The binder covers two patches on its target, a KfrA N-terminal DNA-binding domain-containing protein from Colwelliaceae. One is a nonpolar surface of short helices and loops, edged with lysines. The other is the side of a long helix, where leucine, isoleucine and methionine lie among charged residues.

Target sequence: MTIIDEILICANKLANEGKKPSVALIKAKLNKNVPLPTIISTLKTWQHEPDFIAIECEDEKPIELAESPTQVNDDMKKLIQQTLNQELAEMKKELSDMKALIKELTKQLKQQD

The starting design, an 84-residue minibinder with three helices: SNAPSPKVVDDLIFIAEEMIAEAREIRREVKSEEEAKEKLEARVRDYYNGYMPSVPEGQKKPVKIIFDGMYMMLMSRLEKMYNN

In silico complex, binder last:
Amino acid sequence: MTIIDEILICANKLANEGKKPSVALIKAKLNKNVPLPTIISTLKTWQHEPDFIAIECEDEKPIELAESPTQVNDDMKKLIQQTLNQELAEMKKELSDMKALIKELTKQLKQQD
Amino acid sequence: SNAPSPKVVDDLIFIAEEMIAEAREIRREVKSEEEAKEKLEARVRDYYNGYMPSVPEGQKKPVKIIFDGMYMMLMSRLEKMYNN
Repeated sequence: MTIIDEILICANKLANEGKKPSVALIKAKLNKNVPLPTIISTLKTWQHEPDFIAIECEDEKPIELAESPTQVNDDMKKLIQQTLNQELAEMKKELSDMKALIKELTKQLKQQD
Repeated sequence: SNAPSPKVVDDLIFIAEEMIAEAREIRREVKSEEEAKEKLEARVRDYYNGYMPSVPEGQKKPVKIIFDGMYMMLMSRLEKMYNN
């Protein structure tokens, strides 16, 4: 079993649990010191394979927002959804701005022949 | 002139996505702006130190410049999250 297989298995298990695989979660789940470039390259091309989960033990990460599991009514569900949508929009804008920054810096560096 | 290769640029964009998500997690979990800045700085440093050895020597300087820019933008956004 290669380290790439371990990353893939960990990512598949996380996705089976409904969690988005991330560098932080992969590093926390693996008991090994895995090089960051290897995690990045593996996750960039990863496709969820629900049956490729040879790692036996499931350690749950308590993403504990055990905010107490509230019985939410319809008005509360709507407010929660609106808040999530707003946060997603803000994150998309941040990512767009960051991509623009990276591309602009790369362009300026190319012009420094 | 040592602009990063397209592969390195793509890696940096992926890292930026991860760091943006981590900055928002920090904002949700940490009440103190000062502590949040320390945590985000540490995370950015971890990405820098973990990624830089894989960067070809001729690209290290431009990649550092891009990392510095990403850091500055991430810090500016974090400050706004605490002041709004």

Every complex described here is a computed model, and every binding outcome is a prediction drawn from it. Each mutant alters the binder's working design, meaning the best version so far.

The first mutant is R24E/Y51R. In helix 1, R24 forms salt bridges with target E87, E90 and E94, while Y51 in helix 2 rests on target I40. The pair is expected to hurt badly. No reliable bound arrangement emerges, so the new contacts are unknown. Repulsion between glutamates is plausible, but Y51R may share the blame.

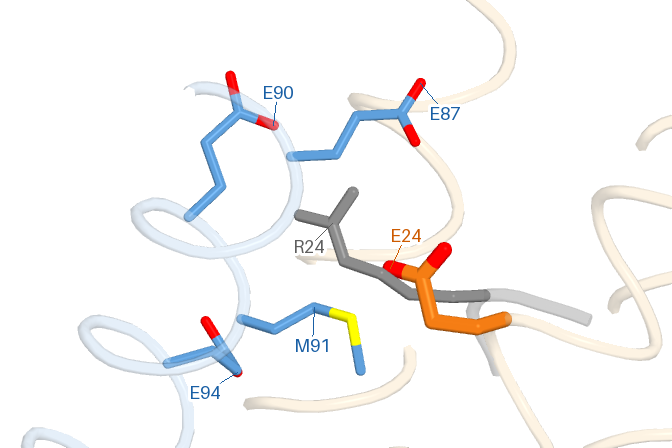
R24E is shown with target E87, E90, M91 and E94, with the old side chain gray, the new one orange and the target's residues blue. Only one of the repeated predictions is pictured each time, with dashes for its possible hydrogen bonds; the text goes by what most predictions agree on, which may be fewer bonds.

I65V shortens a helix 3 residue that grazes target L105 and L109. Predicted binding is essentially unchanged, and isoleucine stays. Valine still brushes L105, suggesting that the missing carbon matters little at this fringe.

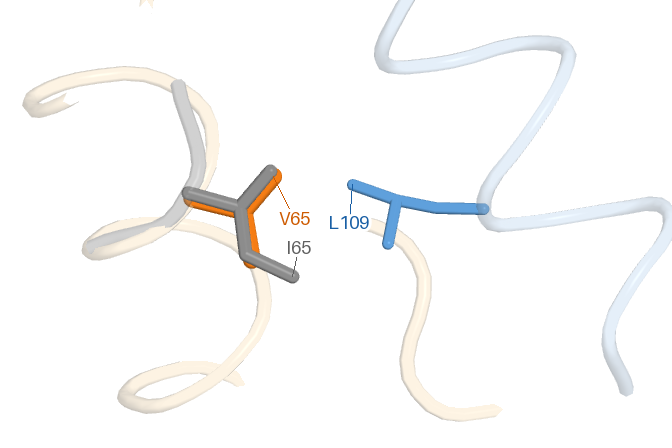
I65V is shown beside target L109.

A3R replaces an alanine in the N-terminal loop that lies against target L109 and K110. This is expected to hurt. The model cannot place the binder with confidence, though a long, positive side chain may be unwelcome beside a lysine.

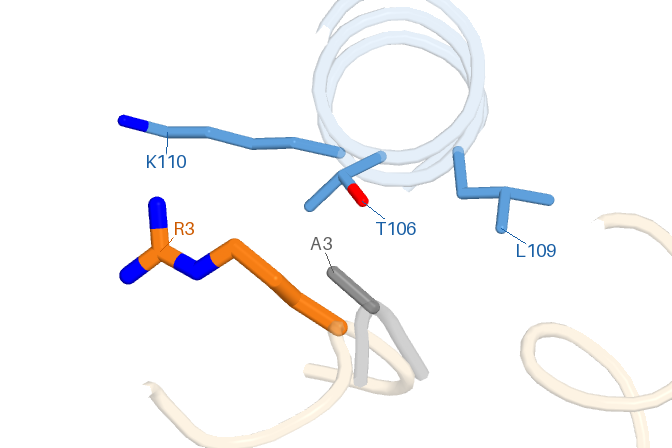
A3R is shown with target T106, L109 and K110.

R24Y/S54Y changes the arginine facing the target's glutamates and a helix 2 serine touching target P37. Together they are expected to help, and this becomes the working design. Y24 lies across target E87, E90, M91 and E94, while Y54 meets target P35 as well as P37. Broad ring contacts may compensate for the lost salt bridges, although neither tyrosine can be credited alone.

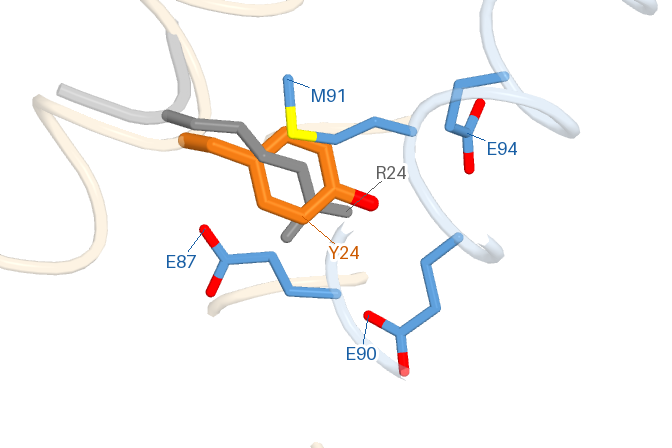
R24Y is shown against target E87, E90, M91 and E94.

In N2S/Y47I, the loop asparagine only skims target L109, Q112 and D113, whereas Y47 in helix 2 contacts target V23. The mutant is expected to hurt considerably. S2 just reaches D113, and I47 trades V23 for target L36. Losing the ring seems the likelier cause, since N2 makes so little contact.

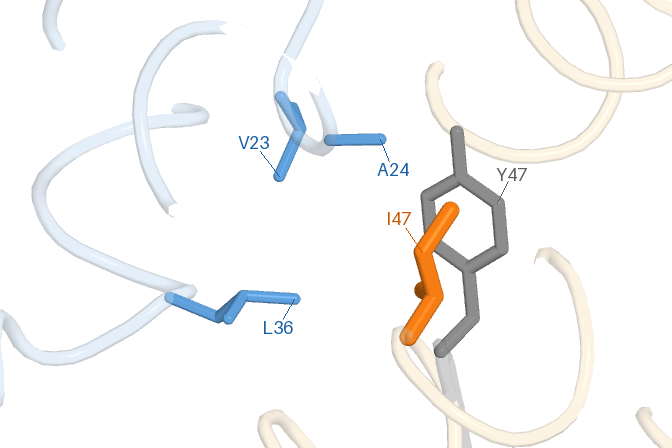
Y47I is shown near target V23, A24 and L36.

Next comes I13M/A21M/R43V. In helix 1, I13 touches target K99 and I102, and A21 scarcely reaches target M91; R43 in helix 2 grazes target A24. The trio is expected to help and is carried forward. M13 adds target K103, M21 settles against M91, and V43 has no lasting contact. The flexible methionines probably fill space along the long helix, though the three effects cannot be separated.

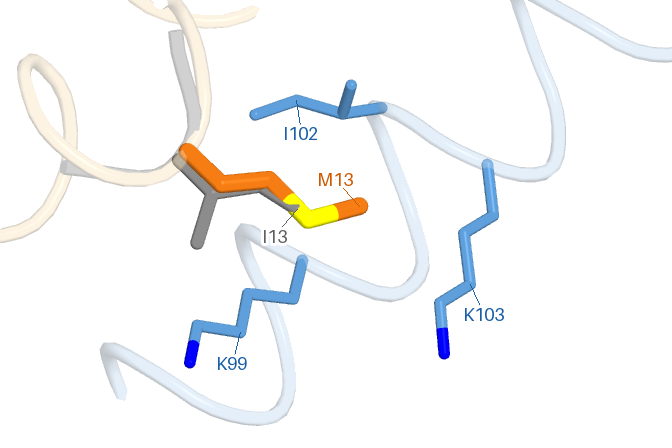
I13M is shown with target K99, I102 and K103.

A3Q/V9H alters the alanine beside target L109 and K110 and a helix 1 valine now lightly touching target I102 and T106. Expected to hurt, the pair is set aside. H9 meets both of those partners more fully, but Q3 exchanges L109 for T106. As with A3R, a larger residue may fit the loop's site poorly.

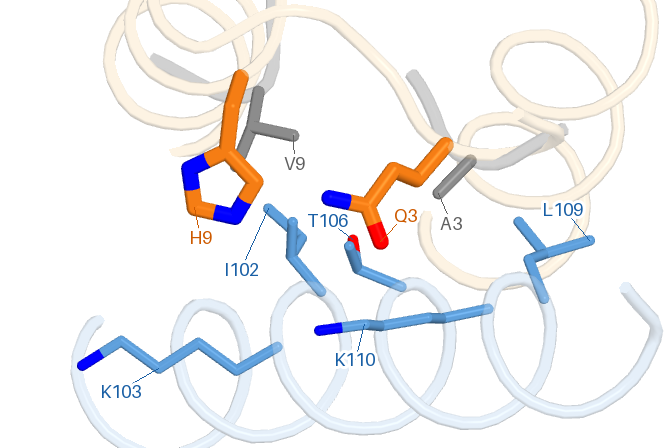
A3Q/V9H is shown among target I102, K103, T106, L109 and K110.

I66P replaces a helix 3 side chain nestled among target I102, L105 and L109. The substitution is expected to hurt severely. Proline retains only I102. It has less nonpolar reach and lacks the backbone NH that a helix uses for hydrogen bonding, so both packing and helix shape probably suffer.

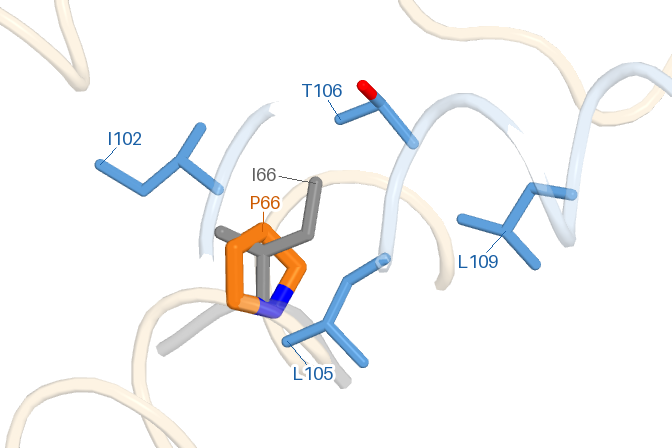
I66P is shown with target I102, L105, T106 and L109.

A16L/E18D lies within helix 1. A16 skims target M98 and I102, while E18 contacts target S22 and V23 and hydrogen-bonds to the V23 backbone. This combination is expected to hurt greatly. L16 reaches target L95, M98 and K99, and D18 keeps the hydrogen bond but no longer rests against V23. Leucine may crowd the interface, or aspartate may be too short and too poor a helix former.

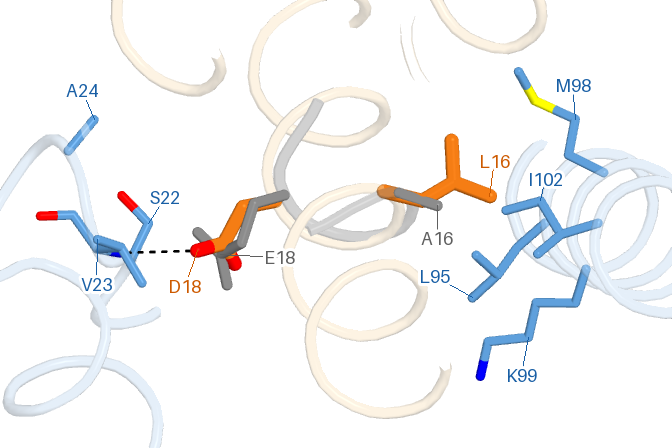
A16L/E18D is shown with target S22, V23, A24, L95, M98, K99 and I102.

R28K/I66T changes a helix 1 arginine paired with target E87 and the isoleucine on target I102, L105 and L109. It is expected to hurt by a wide margin. Neither new residue holds a steady contact. Small, polar threonine likely suits this nonpolar stripe poorly, consistent with I66P, and the lost salt bridge may add to the cost.

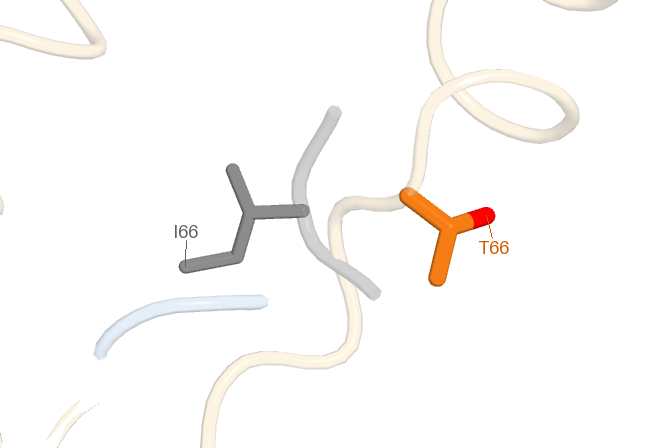
I66T is shown with the old binder overlaid on the new pose and no target residue near enough to draw.

A3E/F14I/E17S involves both patches. A3 meets target L109 and K110, F14 spans target I40, L43 and K44, and E17 pairs with target K20 while touching L95. These changes are expected to hurt substantially. E3 keeps only K110, I14 only I40, and S17 only L95. The loss of nonpolar contact and a salt bridge together offers a likely explanation.

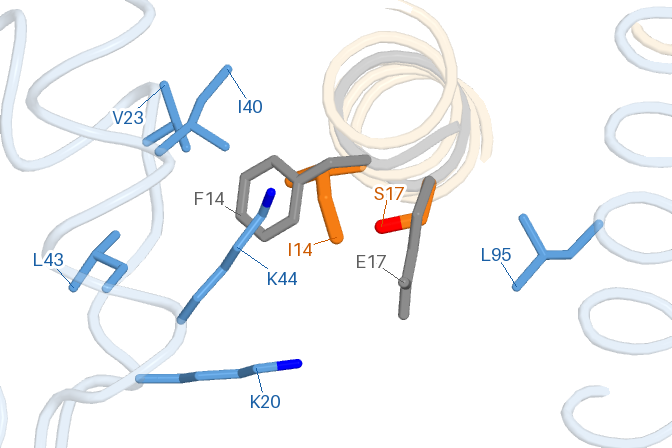
F14I/E17S is shown with target K20, V23, I40, L43, K44 and L95.

S1N/P4K/M73V replaces two loop residues in faint contact, S1 with target D113 and P4 with target T106 and L109, plus a helix 3 methionine on target D97, M98 and L101. The set is expected to hurt heavily. N1 and K4 make no stable contact, and V73 loses D97. Valine may lack the necessary reach, although the altered loop could also matter.

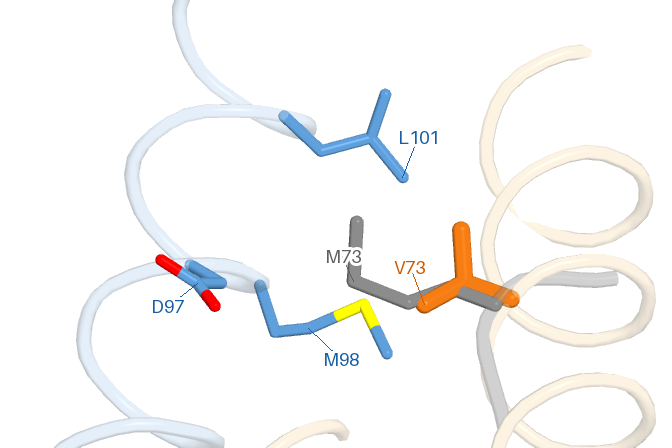
M73V is shown beside target D97, M98 and L101.

F14L/Y47F/Y51F trims three aromatics: F14 on target I40, L43 and K44, Y47 on target V23 and L36, and Y51 on target P37 and I40. Trimming them is expected to hurt sharply. L14 loses L43, F47 loses L36, and F51 loses I40. Even conservative substitutions can apparently loosen the fit when combined on one patch.

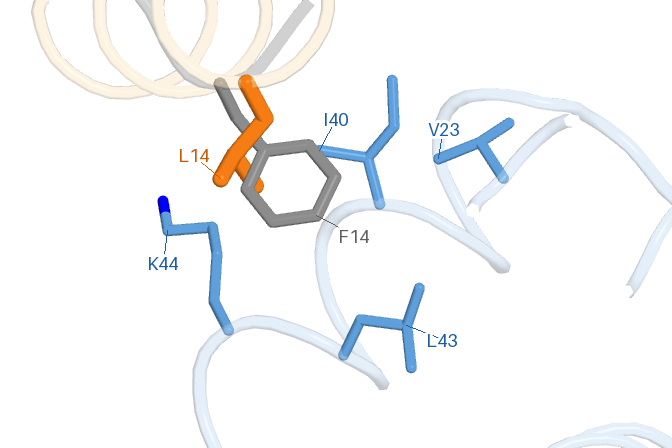
F14L is shown with target V23, I40, L43 and K44.

Y24F removes the hydroxyl from the ring lying on target E87, E90 and M91. The predicted effect is neutral, so tyrosine remains. Phenylalanine keeps those partners and adds target E94, which suggests that the hydroxyl is dispensable.

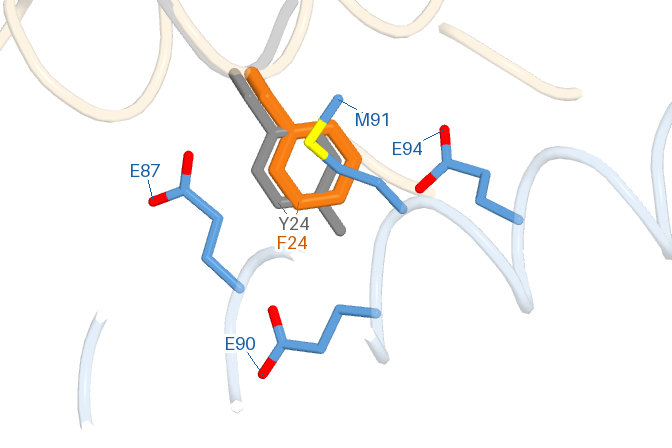
Y24F is shown against target E87, E90, M91 and E94.

I20Q/Y24R/P62G changes that same tyrosine, a helix 1 isoleucine on target E94 and L95, and a helix 3 proline on target L109. It is expected neither to help nor to hurt, and the working design stands. Q20 hydrogen-bonds to the backbone of target M91 and L95, R24 forms salt bridges with target E87 and E94, and G62 hardly reaches L109. Polar gains may balance the lost packing.

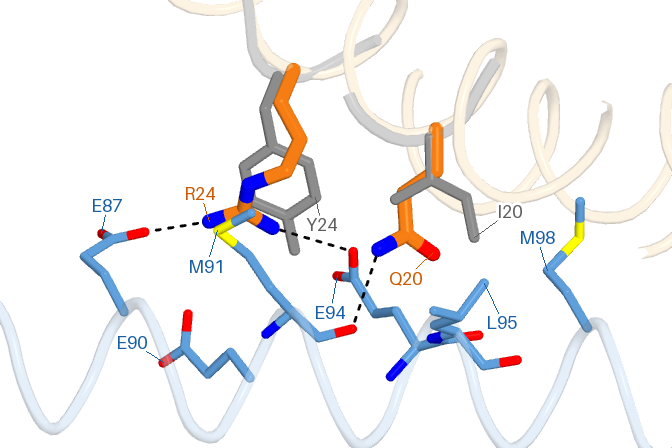
I20Q/Y24R is shown with target E87, E90, M91, E94, L95 and M98.

In I15R/P62A, the helix 1 isoleucine sits against target I40 and the proline against target L109. The mutant is expected to hurt a great deal. R15 finds no steady partner, A62 only brushes L109, and binder D10 and D11 lose their salt bridges to target K44. Since the preceding mutant tolerates losing the proline, a charge facing nonpolar I40 is the stronger suspect.

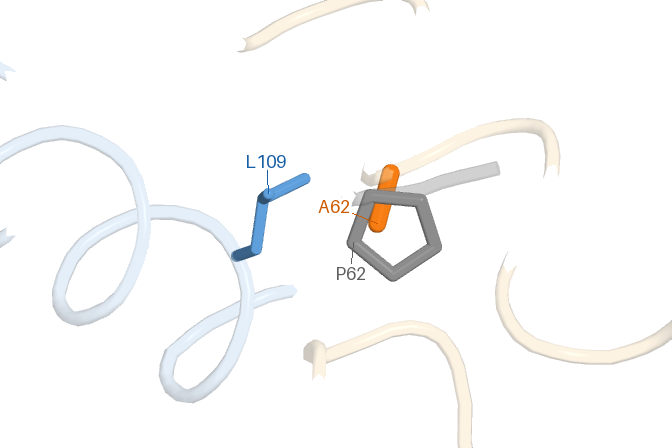
P62A is shown beside target L109.

E18N puts a shorter, neutral amide in place of the glutamate that touches target S22 and V23 and bonds to the V23 backbone. It is expected to help and joins the working design. N18 keeps both the hydrogen bond and the contact with V23, while binder E22 gains target A24. Aspartate is about as long, so neutrality may be the advantage, but A16L clouds that comparison.

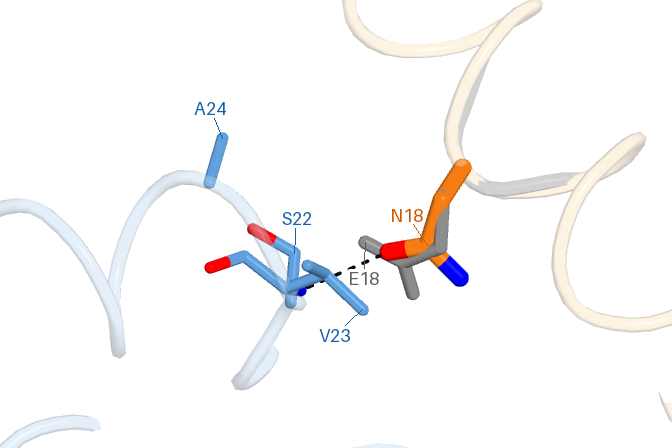
E18N is shown with target S22, V23 and A24.

The best design overall carries I13M/E18N/A21M/R24Y/R43V/S54Y, and its predicted binding is far better than that of the starting design.

Final sequence: SNAPSPKVVDDLMFIAENMIMEAYEIRREVKSEEEAKEKLEAVVRDYYNGYMPYVPEGQKKPVKIIFDGMYMMLMSRLEKMYNN

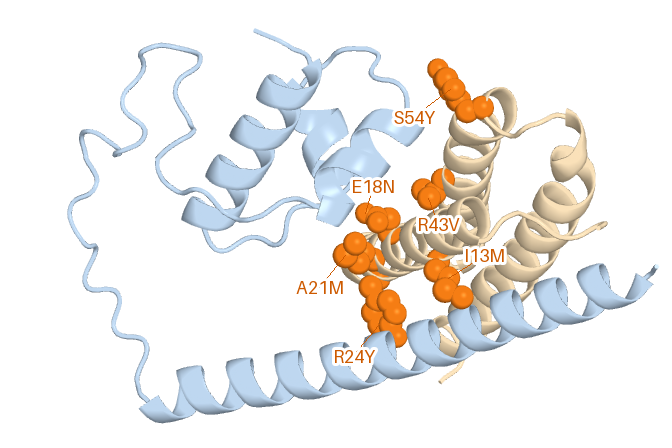
The whole final complex is shown with the target pale blue, the binder pale orange and the side chains that differ from the start as orange spheres.

Along the target's long helix, the predictions favor sizeable nonpolar binder side chains: isoleucine at 66 and methionine at 73, with methionines at 13 and 21 supported as part of a group. Binder M70 and L74 also cover this stripe but are untested. Position 24 accepts tyrosine or phenylalanine, or arginine alongside other substitutions, and R28 supplies a nearby salt bridge.

On the other patch, the models prefer binder aromatics at 14, 47, 51 and 54 and isoleucine at 15, though this evidence comes from combined substitutions. They also favor asparagine at 18 against the target V23 backbone, and the best design retains acidic residues facing target K20 and K44. The predictions argue against enlarging binder A3, placing proline or threonine at 66, trimming the aromatic cluster, turning arginine toward target I40, or adding an acid opposite the target's glutamates.